# Reshaping a Minibinder for Archease, Swap by Swap

Our target was archease from an Elusimicrobiota bacterium, possibly just one domain of the protein. The site was a helical surface with neighbouring strands and loops, where acidic side chains lay among aromatic and other uncharged ones.

The target sequence: MKRFEVVEHTADVGILVYGKNLPELFENAPFGMFSILVEDLLEKVKPLEKIEIQVDGVDFESLLVNFLNELVFLFSARKMLFVDFKVLSLEKYFVKAEVFGEKIDPTRHKLNFEIKSATYHNLKIEKVDDTWRCQIIFDV

The starting minibinder, 82 residues long: NRYLEALDAFYKRSFRLLPKEERDILSKYYIFLRYFFYTNEEKEFSREQIEEMFEEMIEQFSEESREILREDLEEMLRDLYQ

The two are predicted to dock like this:
């Protein structure tokens, strides 16, 4: 089962994320985000450092955006890239996760663009035929 | 960094009270301000500097939301400078 796909838009960069359950959707969303940010993510980024993340929200959409934007902060401010994501717990409306990656190395990592934020544009987490999905549009 | 902690509290209070339509605006400024305080971790800011910075952000919101954000800003300032 594919984890995500790139959504074709004329002005924006986005992904459509899939999961068999909400924890997997929350693992696949950041995987998709970094996969479009970094060329050859699985080959080029190593899971050398672990960072624990805890965020909350007021619904699952805000929880997901807050989770993704925490990772955007780690990317922009701490110069980190991530390749593996483990949701340890997911509740209404709290997530605890471990994310694995490394510092950006310009000799090994090629970035396609910079992500400023994940947005709420057309964001709806829904279950379709036993598969969870949502579209995420990024401000780049 | 005490500014990052204060900003996080401000965000959590404000996010719960603002209409959904303004979530993207609030999130964008939150990310920017986190980056700003993180990269300036050794600097001290006056009450006036914080007020000016946040008032500039607040002006981007609806008039209804500005009152909410100003009350949260006053609480943040109290925590930082009391």
């Amino acid at each position: 089962m594919k984890r995500f796909e790139v959504v074709e838009h004329t002005a924006d960069v986005g992904i459509l994320v899939y999961g068999k359950n909400l924890p997997e959707l929350f693992e696949n969303a950041p995987f998709g985000m970094f996969s479009i940010l970094v060329e050859d993510l699985l080959e080029k980024v190593k899971p050398l450092e672990k960072i624990e993340i805890q965020v909350d929200g007021v619904d699952f959409e805000s929880l997901l955006v807050n989770f993704l934007n925490e990772l955007v902060f780690l990317f922009s401010a701490r110069k980190m890239l991530f390749v593996d994501f483990k949701v340890l717990s997911l509740e209404k409306y709290f997530v605890k996760a471990e994310v694995f990656g490394e510092k950006i190395d310009p000799t090994r990592h090629k970035l396609n663009f910079e992500i400023k934020s994940a947005t709420y544009h057309n964001l709806k987490i829904e279950k379709v035929d036993d598969t969870w999905r949502c579209q995420i549009i990024f401000d780049v | 960094n005490r500014y990052l902690e204060a900003l996080d509290a401000f965000y959590k209070r404000s996010f719960r009270l603002l209409p959904k339509e303004e979530r993207d605006i609030l999130s964008k400024y939150y990310i920017f301000l986190r980056y700003f305080f993180y990269t300036n971790e050794e600097k001290e800011f006056s009450r006036e500097q914080i007020e000016e910075m946040f008032e500039e952000m607040i002006e981007q919101f609806s008039e209804e939301s500005r009152e909410i954000l100003r009350e949260d800003l006053e609480e943040m300032l109290r925590d930082l400078y009391q």

The binder's first helix lay against the target's Val58, Ser62, Asn66 and Tyr120, while its second ran from the target's Asp59 and Tyr120 past Glu70 to Phe73 and Arg78. All structures and binding effects here were predicted, and experiments might tell a different story. Each candidate was made from the best design so far, which we'll call the current lead.

## F15M/Y35D

What F15M/Y35D produced was far weaker predicted binding. In the binder's first helix, Phe15 had rested against the target's Val58, Ser62 and Tyr120, and methionine kept only Tyr120. In the second helix, Tyr35 had covered the target's Ser76 and Ala77, whereas aspartate found no lasting partner. Binder Ile31 and Tyr38 also lost touch with target Ser117 and Arg78, respectively. A charge may have suited the Ala77 patch poorly, but neither swap was tested alone.

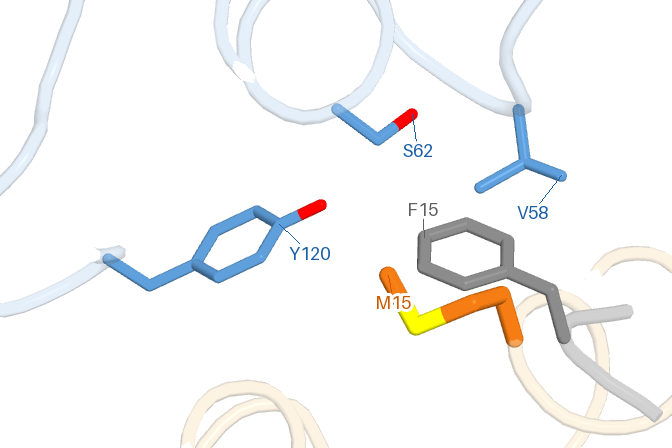
F15M is shown with the old side chain in gray, the new one in orange, and target Val58, Ser62 and Tyr120 in blue. The close-ups each come from a single predicted structure, whose polar contacts are dashed; the text counts only contacts that most of the models share.

## R34K/Y35T

According to the structural model, R34K/Y35T increased binding. In the binder's second helix, Lys34 preserved arginine's salt bridge to target Glu70 and its contact with Phe73. The smaller Thr35 held on to target Ala77 but let go of Ser76. Those contacts didn't explain the gain. Both swaps were carried forward in the new lead.

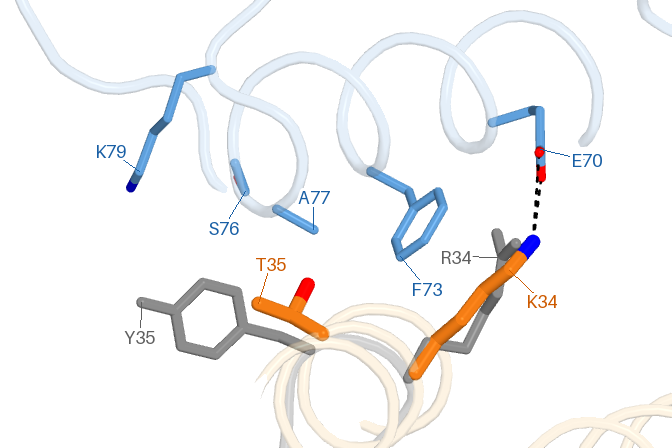
R34K/Y35T is shown beside target Glu70, Phe73, Ser76, Ala77 and Lys79.

## S27A

Relative to the current lead, S27A was predicted to bind worse. Ser27, in the binder's second helix, had only grazed the target's Val65, Asn69 and Tyr120, and alanine brushed Asn69 alone. The hydroxyl may have suited this partly polar spot, though such faint contacts were thin evidence.

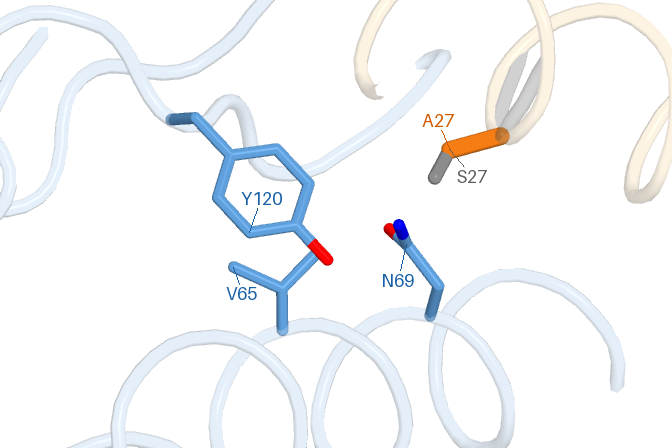
S27A is shown near target Val65, Asn69 and Tyr120.

## L18I

In the model, L18I was a wash. Neither isomer made lasting contact with the target from this binder loop. Elsewhere, binder Thr35 picked up target Ser76, with no evident benefit, and the lead kept its leucine.

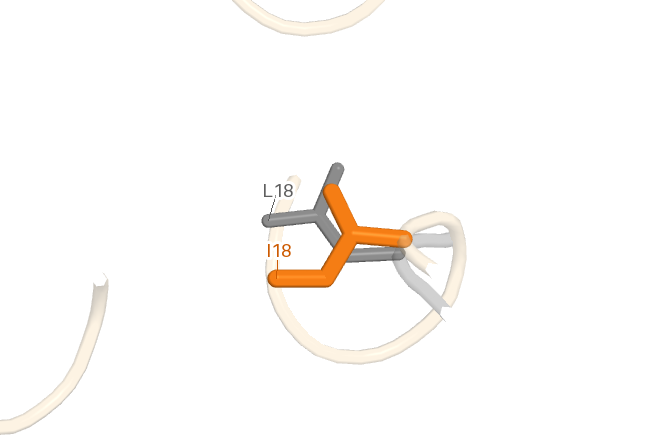
L18I is shown with no target residue close enough to draw.

## D24W

According to the prediction, the D24W candidate bound far worse than the current lead. Asp24, in the binder's second helix, had nestled against the target's Thr119 and Tyr120 and hydrogen-bonded to the Tyr120 backbone. Tryptophan still touched Tyr120 but lost the rest, and the salt bridge from binder Arg23 to target Asp59 also disappeared. The bulky ring plausibly disturbed this whole corner.

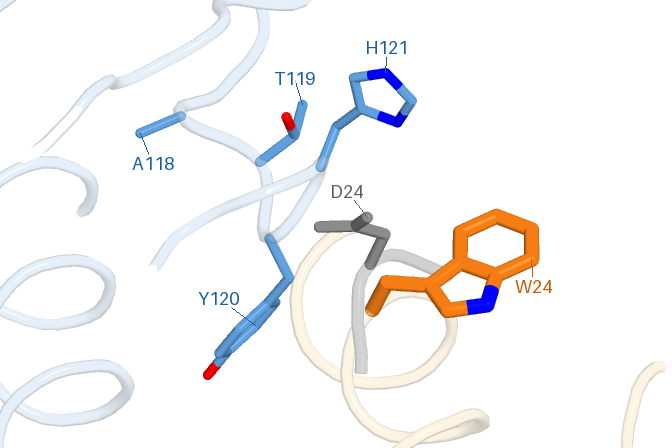
D24W is shown beside target Ala118, Thr119, Tyr120 and His121.

## Y11W/K34Y

Applied to this binder, Y11W/K34Y was predicted to be highly detrimental. Tyr11, in the first helix, had hydrogen-bonded to target Asn66, and binder Lys34 had paired with target Glu70. The swaps removed both a hydroxyl and a positive charge. This candidate couldn't be placed reliably on the target, so its contacts were unknown, as was each swap's share of the harm.

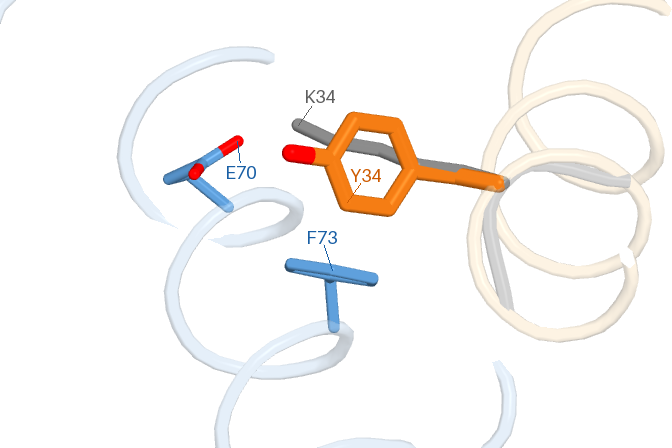
K34Y is shown near target Glu70 and Phe73, with the candidate laid onto the earlier design's pose.

## Y38S

With Y38S, the predicted result was weaker binding. Tyr38, in the binder's second helix, had spread across the target's Phe73, Ala77 and Arg78, while serine reached only Phe73. The broad ring apparently covered a surface that a short side chain couldn't.

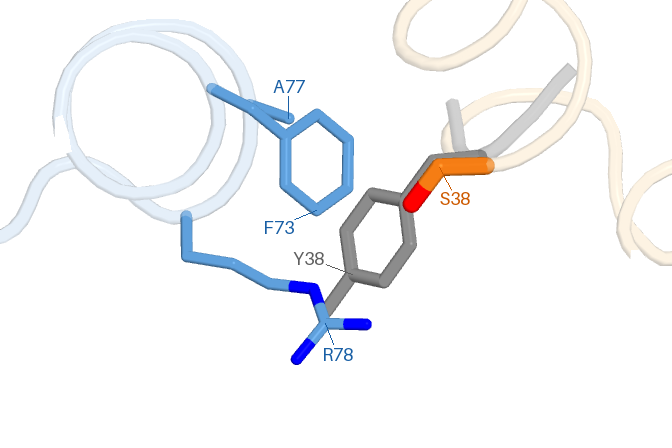
Y38S is shown beside target Phe73, Ala77 and Arg78.

## K34R

In the model, K34R left binding essentially unaffected. The restored arginine formed the same salt bridge to target Glu70 and leaned on Phe73, as lysine had. Either long, positive side chain seemed to serve, which pointed to Y35T as the source of the earlier gain. Lys34 stayed in the lead.

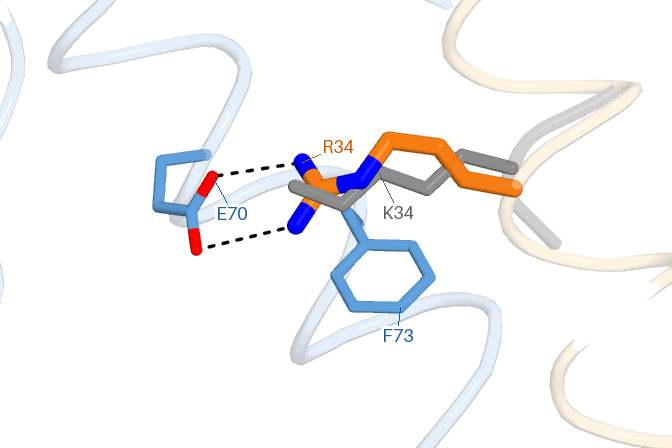
K34R is shown beside target Glu70 and Phe73.

## L4I

Compared with the current lead, L4I was expected to bind about the same. This position in the binder's first helix had no steady partner on the target before or after, so a conservative swap presumably had little to disturb. It wasn't kept.

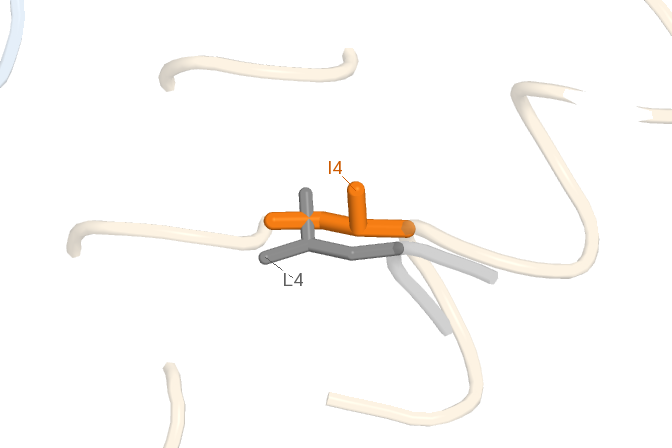
L4I is shown without target residues, none being near enough to draw.

## K12E/R23K

K12E/R23K was predicted to be a major setback. Lys12, in the binder's first helix, had skimmed target Asp56, and glutamate put a like charge beside that acid. In the second helix, Lys23 kept arginine's contact with target Tyr120 but lost its salt bridge to Asp59. Binder Phe15 also came away from target Tyr120. Both electrostatic changes looked unfavorable, but this candidate couldn't separate them.

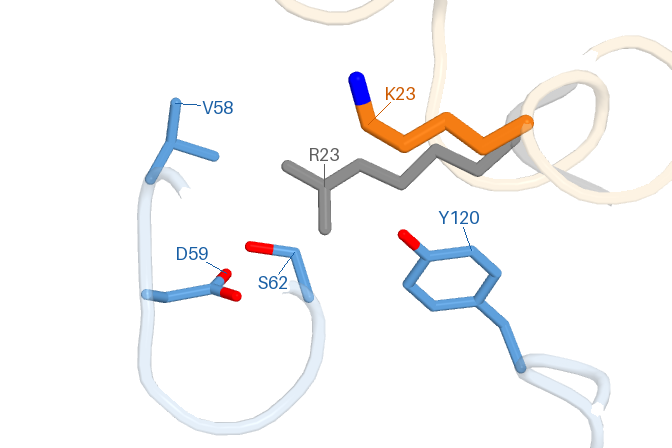
The R23K swap of this pair is shown near target Val58, Asp59, Ser62 and Tyr120.

## R23K

The prediction had R23K, on its own, binding far worse than the current lead. Again lysine touched target Tyr120 without bridging to Asp59. So this swap sufficed for a large loss, and the cost of K12E remained unknown. Notice that the charge hadn't changed: arginine's longer reach and forked, hydrogen-bonding tip were probably what mattered.

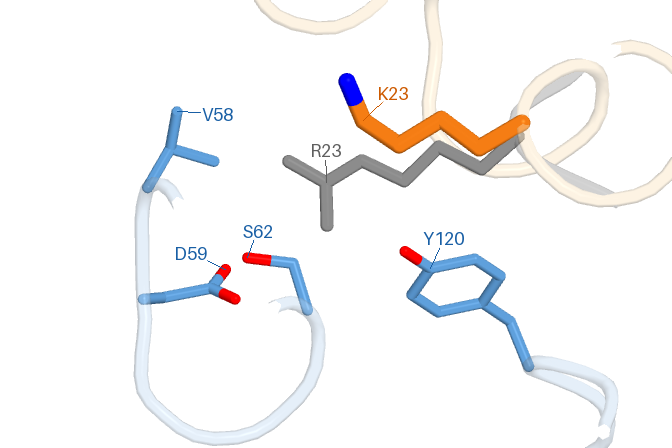
R23K is shown beside target Val58, Asp59, Ser62 and Tyr120.

## D24E

In this binder, D24E was predicted to be neutral. Glutamate preserved the contacts with target Thr119 and Tyr120, including the backbone hydrogen bond, although binder Phe15 lost touch with Tyr120. The target loop seemed to accept a carboxylate on a slightly longer arm. The lead retained Asp24.

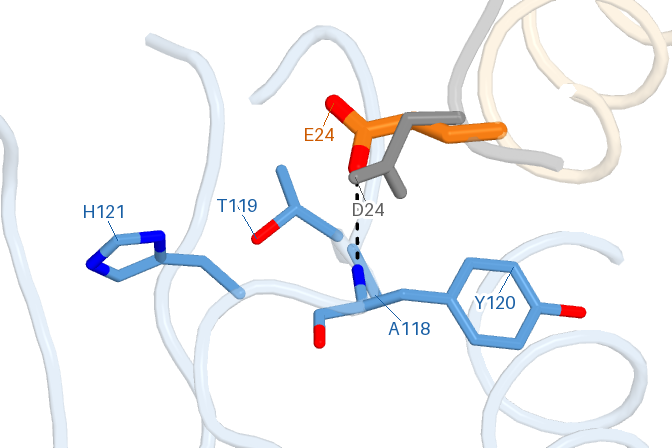
D24E is shown next to target Ala118, Thr119, Tyr120 and His121.

## Y11S

What Y11S gave us was weaker computed binding. Binder Tyr11 had both lain against target Asn66 and hydrogen-bonded to it. Serine offered a hydroxyl too, but was presumably too short, and made no lasting contact. A new salt bridge between binder Lys12 and target Asp56 didn't make up the difference.

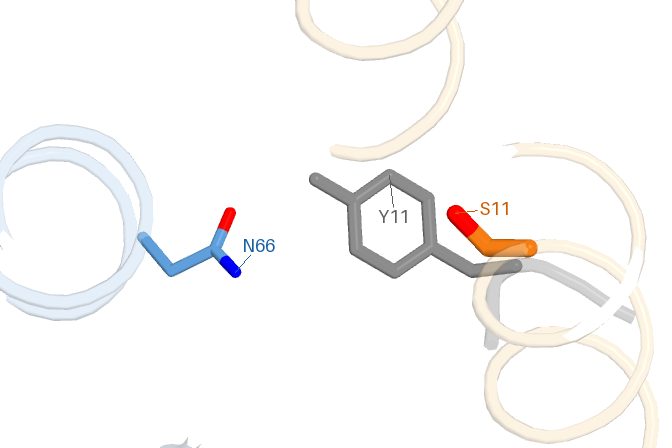
Y11S is shown beside target Asn66.

## F15A

According to the model, F15A left binding about where it was. Alanine only grazed target Val58, where the binder's phenylalanine had met Val58, Ser62 and Tyr120. For all its contacts, the ring apparently added little overall. The lead was unchanged.

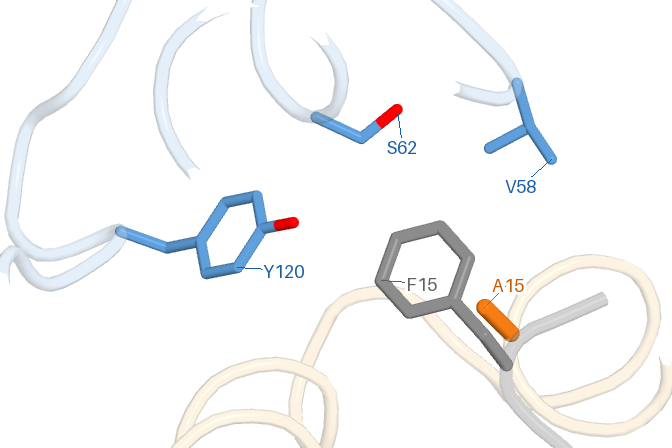
F15A is shown near target Val58, Ser62 and Tyr120.

## D24L

Set against the current lead, D24L was predicted to bind far worse. No trustworthy arrangement of the complex emerged, so there were no new contacts to read. Leucine's side chain couldn't have made aspartate's hydrogen bond to the backbone of target Tyr120. Taken with tryptophan and glutamate, this suggested that binder position 24 needed a hydrogen-bond acceptor such as a carboxylate.

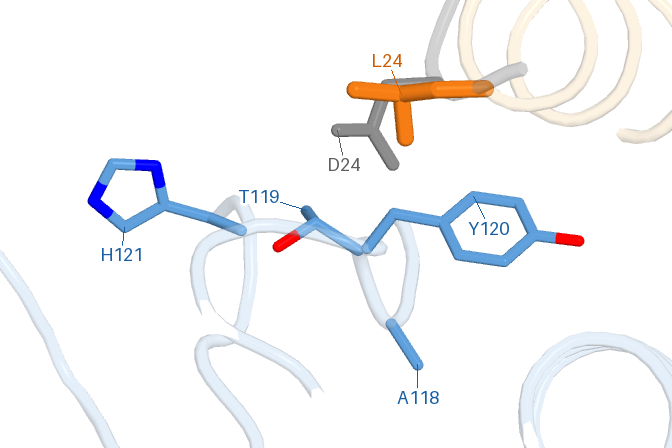
D24L is shown with target Ala118, Thr119, Tyr120 and His121.

## K34Q

K34Q was predicted to be a large step backward, and the model couldn't settle on a placement. Binder Lys34 had engaged target Glu70 and Phe73. Glutamine was fairly long and polar, but had no charge for a salt bridge. Since arginine had been tolerated and the tyrosine-bearing candidate had fared badly, positive charge seemed to be the requirement.

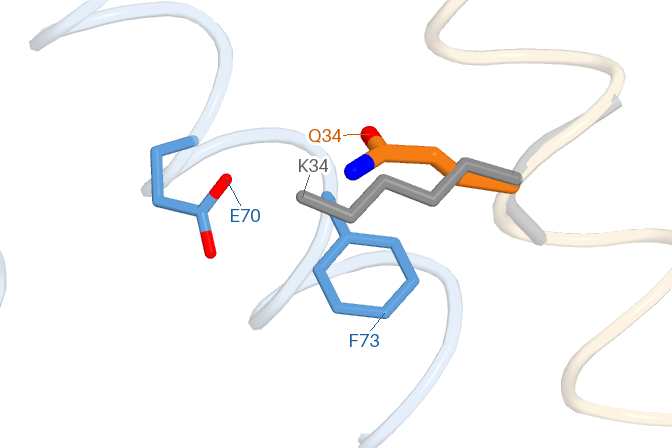
K34Q is shown near target Glu70 and Phe73, with the candidate overlaid on the earlier design's pose.

## F15G/R23D

By the prediction, the F15G/R23D candidate bound far worse than the current lead. Its position on the target was uncertain. Aspartate put a negative charge where binder Arg23 had paired with target Asp59, while glycine removed the side chain facing target Val58 and may have loosened the binder's first helix. Earlier results made R23D the stronger suspect, though neither swap was isolated.

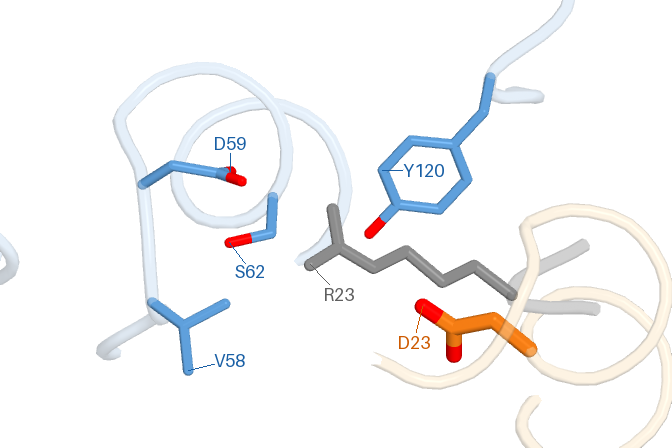
R23D is shown near target Val58, Asp59, Ser62 and Tyr120, with the candidate laid onto the earlier design's pose.

## F15L

Applied to the current lead, F15L was predicted to be beneficial for binding. Leucine stayed against target Val58 and Ser62 and gave up Tyr120, while binder Lys12 gained a salt bridge to target Asp56. Perhaps leucine let the helix settle better than the ring had, while keeping contacts that alanine lacked. This swap was carried forward.

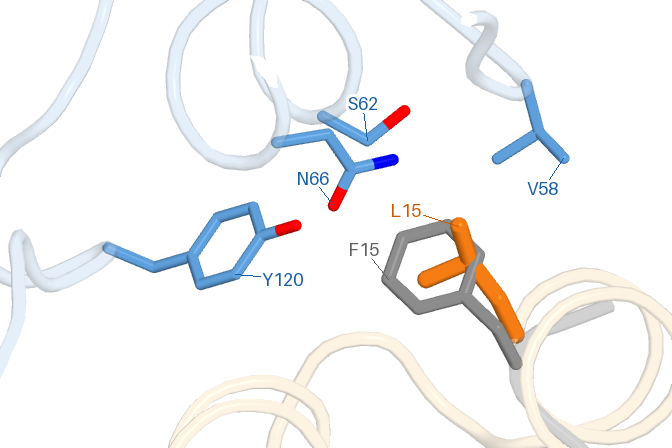
F15L is shown beside target Val58, Ser62, Asn66 and Tyr120.

## F15L/R34K/Y35T and what the target asked for

The best design overall carried F15L/R34K/Y35T. It was predicted to bind far better than the starting design, and its interface was modelled with confidence.

Its sequence: NRYLEALDAFYKRSLRLLPKEERDILSKYYIFLKTFFYTNEEKEFSREQIEEMFEEMIEQFSEESREILREDLEEMLRDLYQ

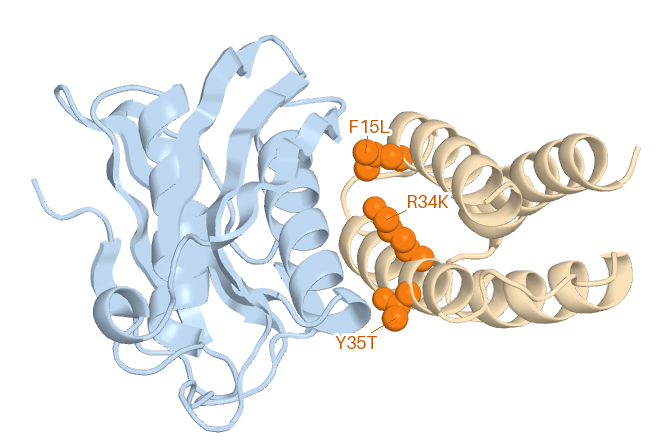
The whole final complex is shown with the target in pale blue, the binder in pale orange, and the side chains changed by F15L/R34K/Y35T as orange spheres.

So what did the predictions favor? Above all, they favored charged anchors along the binder's second helix. Position 23 called for arginine to reach target Asp59. Position 24 took aspartate or glutamate to hydrogen-bond with the backbone of target Tyr120. Position 34 took lysine or arginine to pair with target Glu70 and lie against Phe73.

Around those anchors, they favored tyrosine at binder position 11, facing target Asn66, and at position 38, covering target Phe73, Ala77 and Arg78. More compact residues did best elsewhere: binder Leu15 against target Val58 and Ser62, and binder Thr35 against target Ala77. Serine was preferred to alanine at binder position 27. In the final model, binder Lys12 paired with target Asp56, and binder Ile31, never varied, rested on target Asn69 and Ser117.

The predictions argued against hydrophobic residues at binder position 24, uncharged ones at 34, and shrinking the tyrosines at 11 and 38. Acids at 12, 23 and 35 also looked unwise, though they appeared only in paired swaps. And they warned against assuming that equal charge meant an equal fit: lysine stood in for arginine opposite the target's Glu70, but opposite its Asp59, the same swap brought a large loss in predicted binding.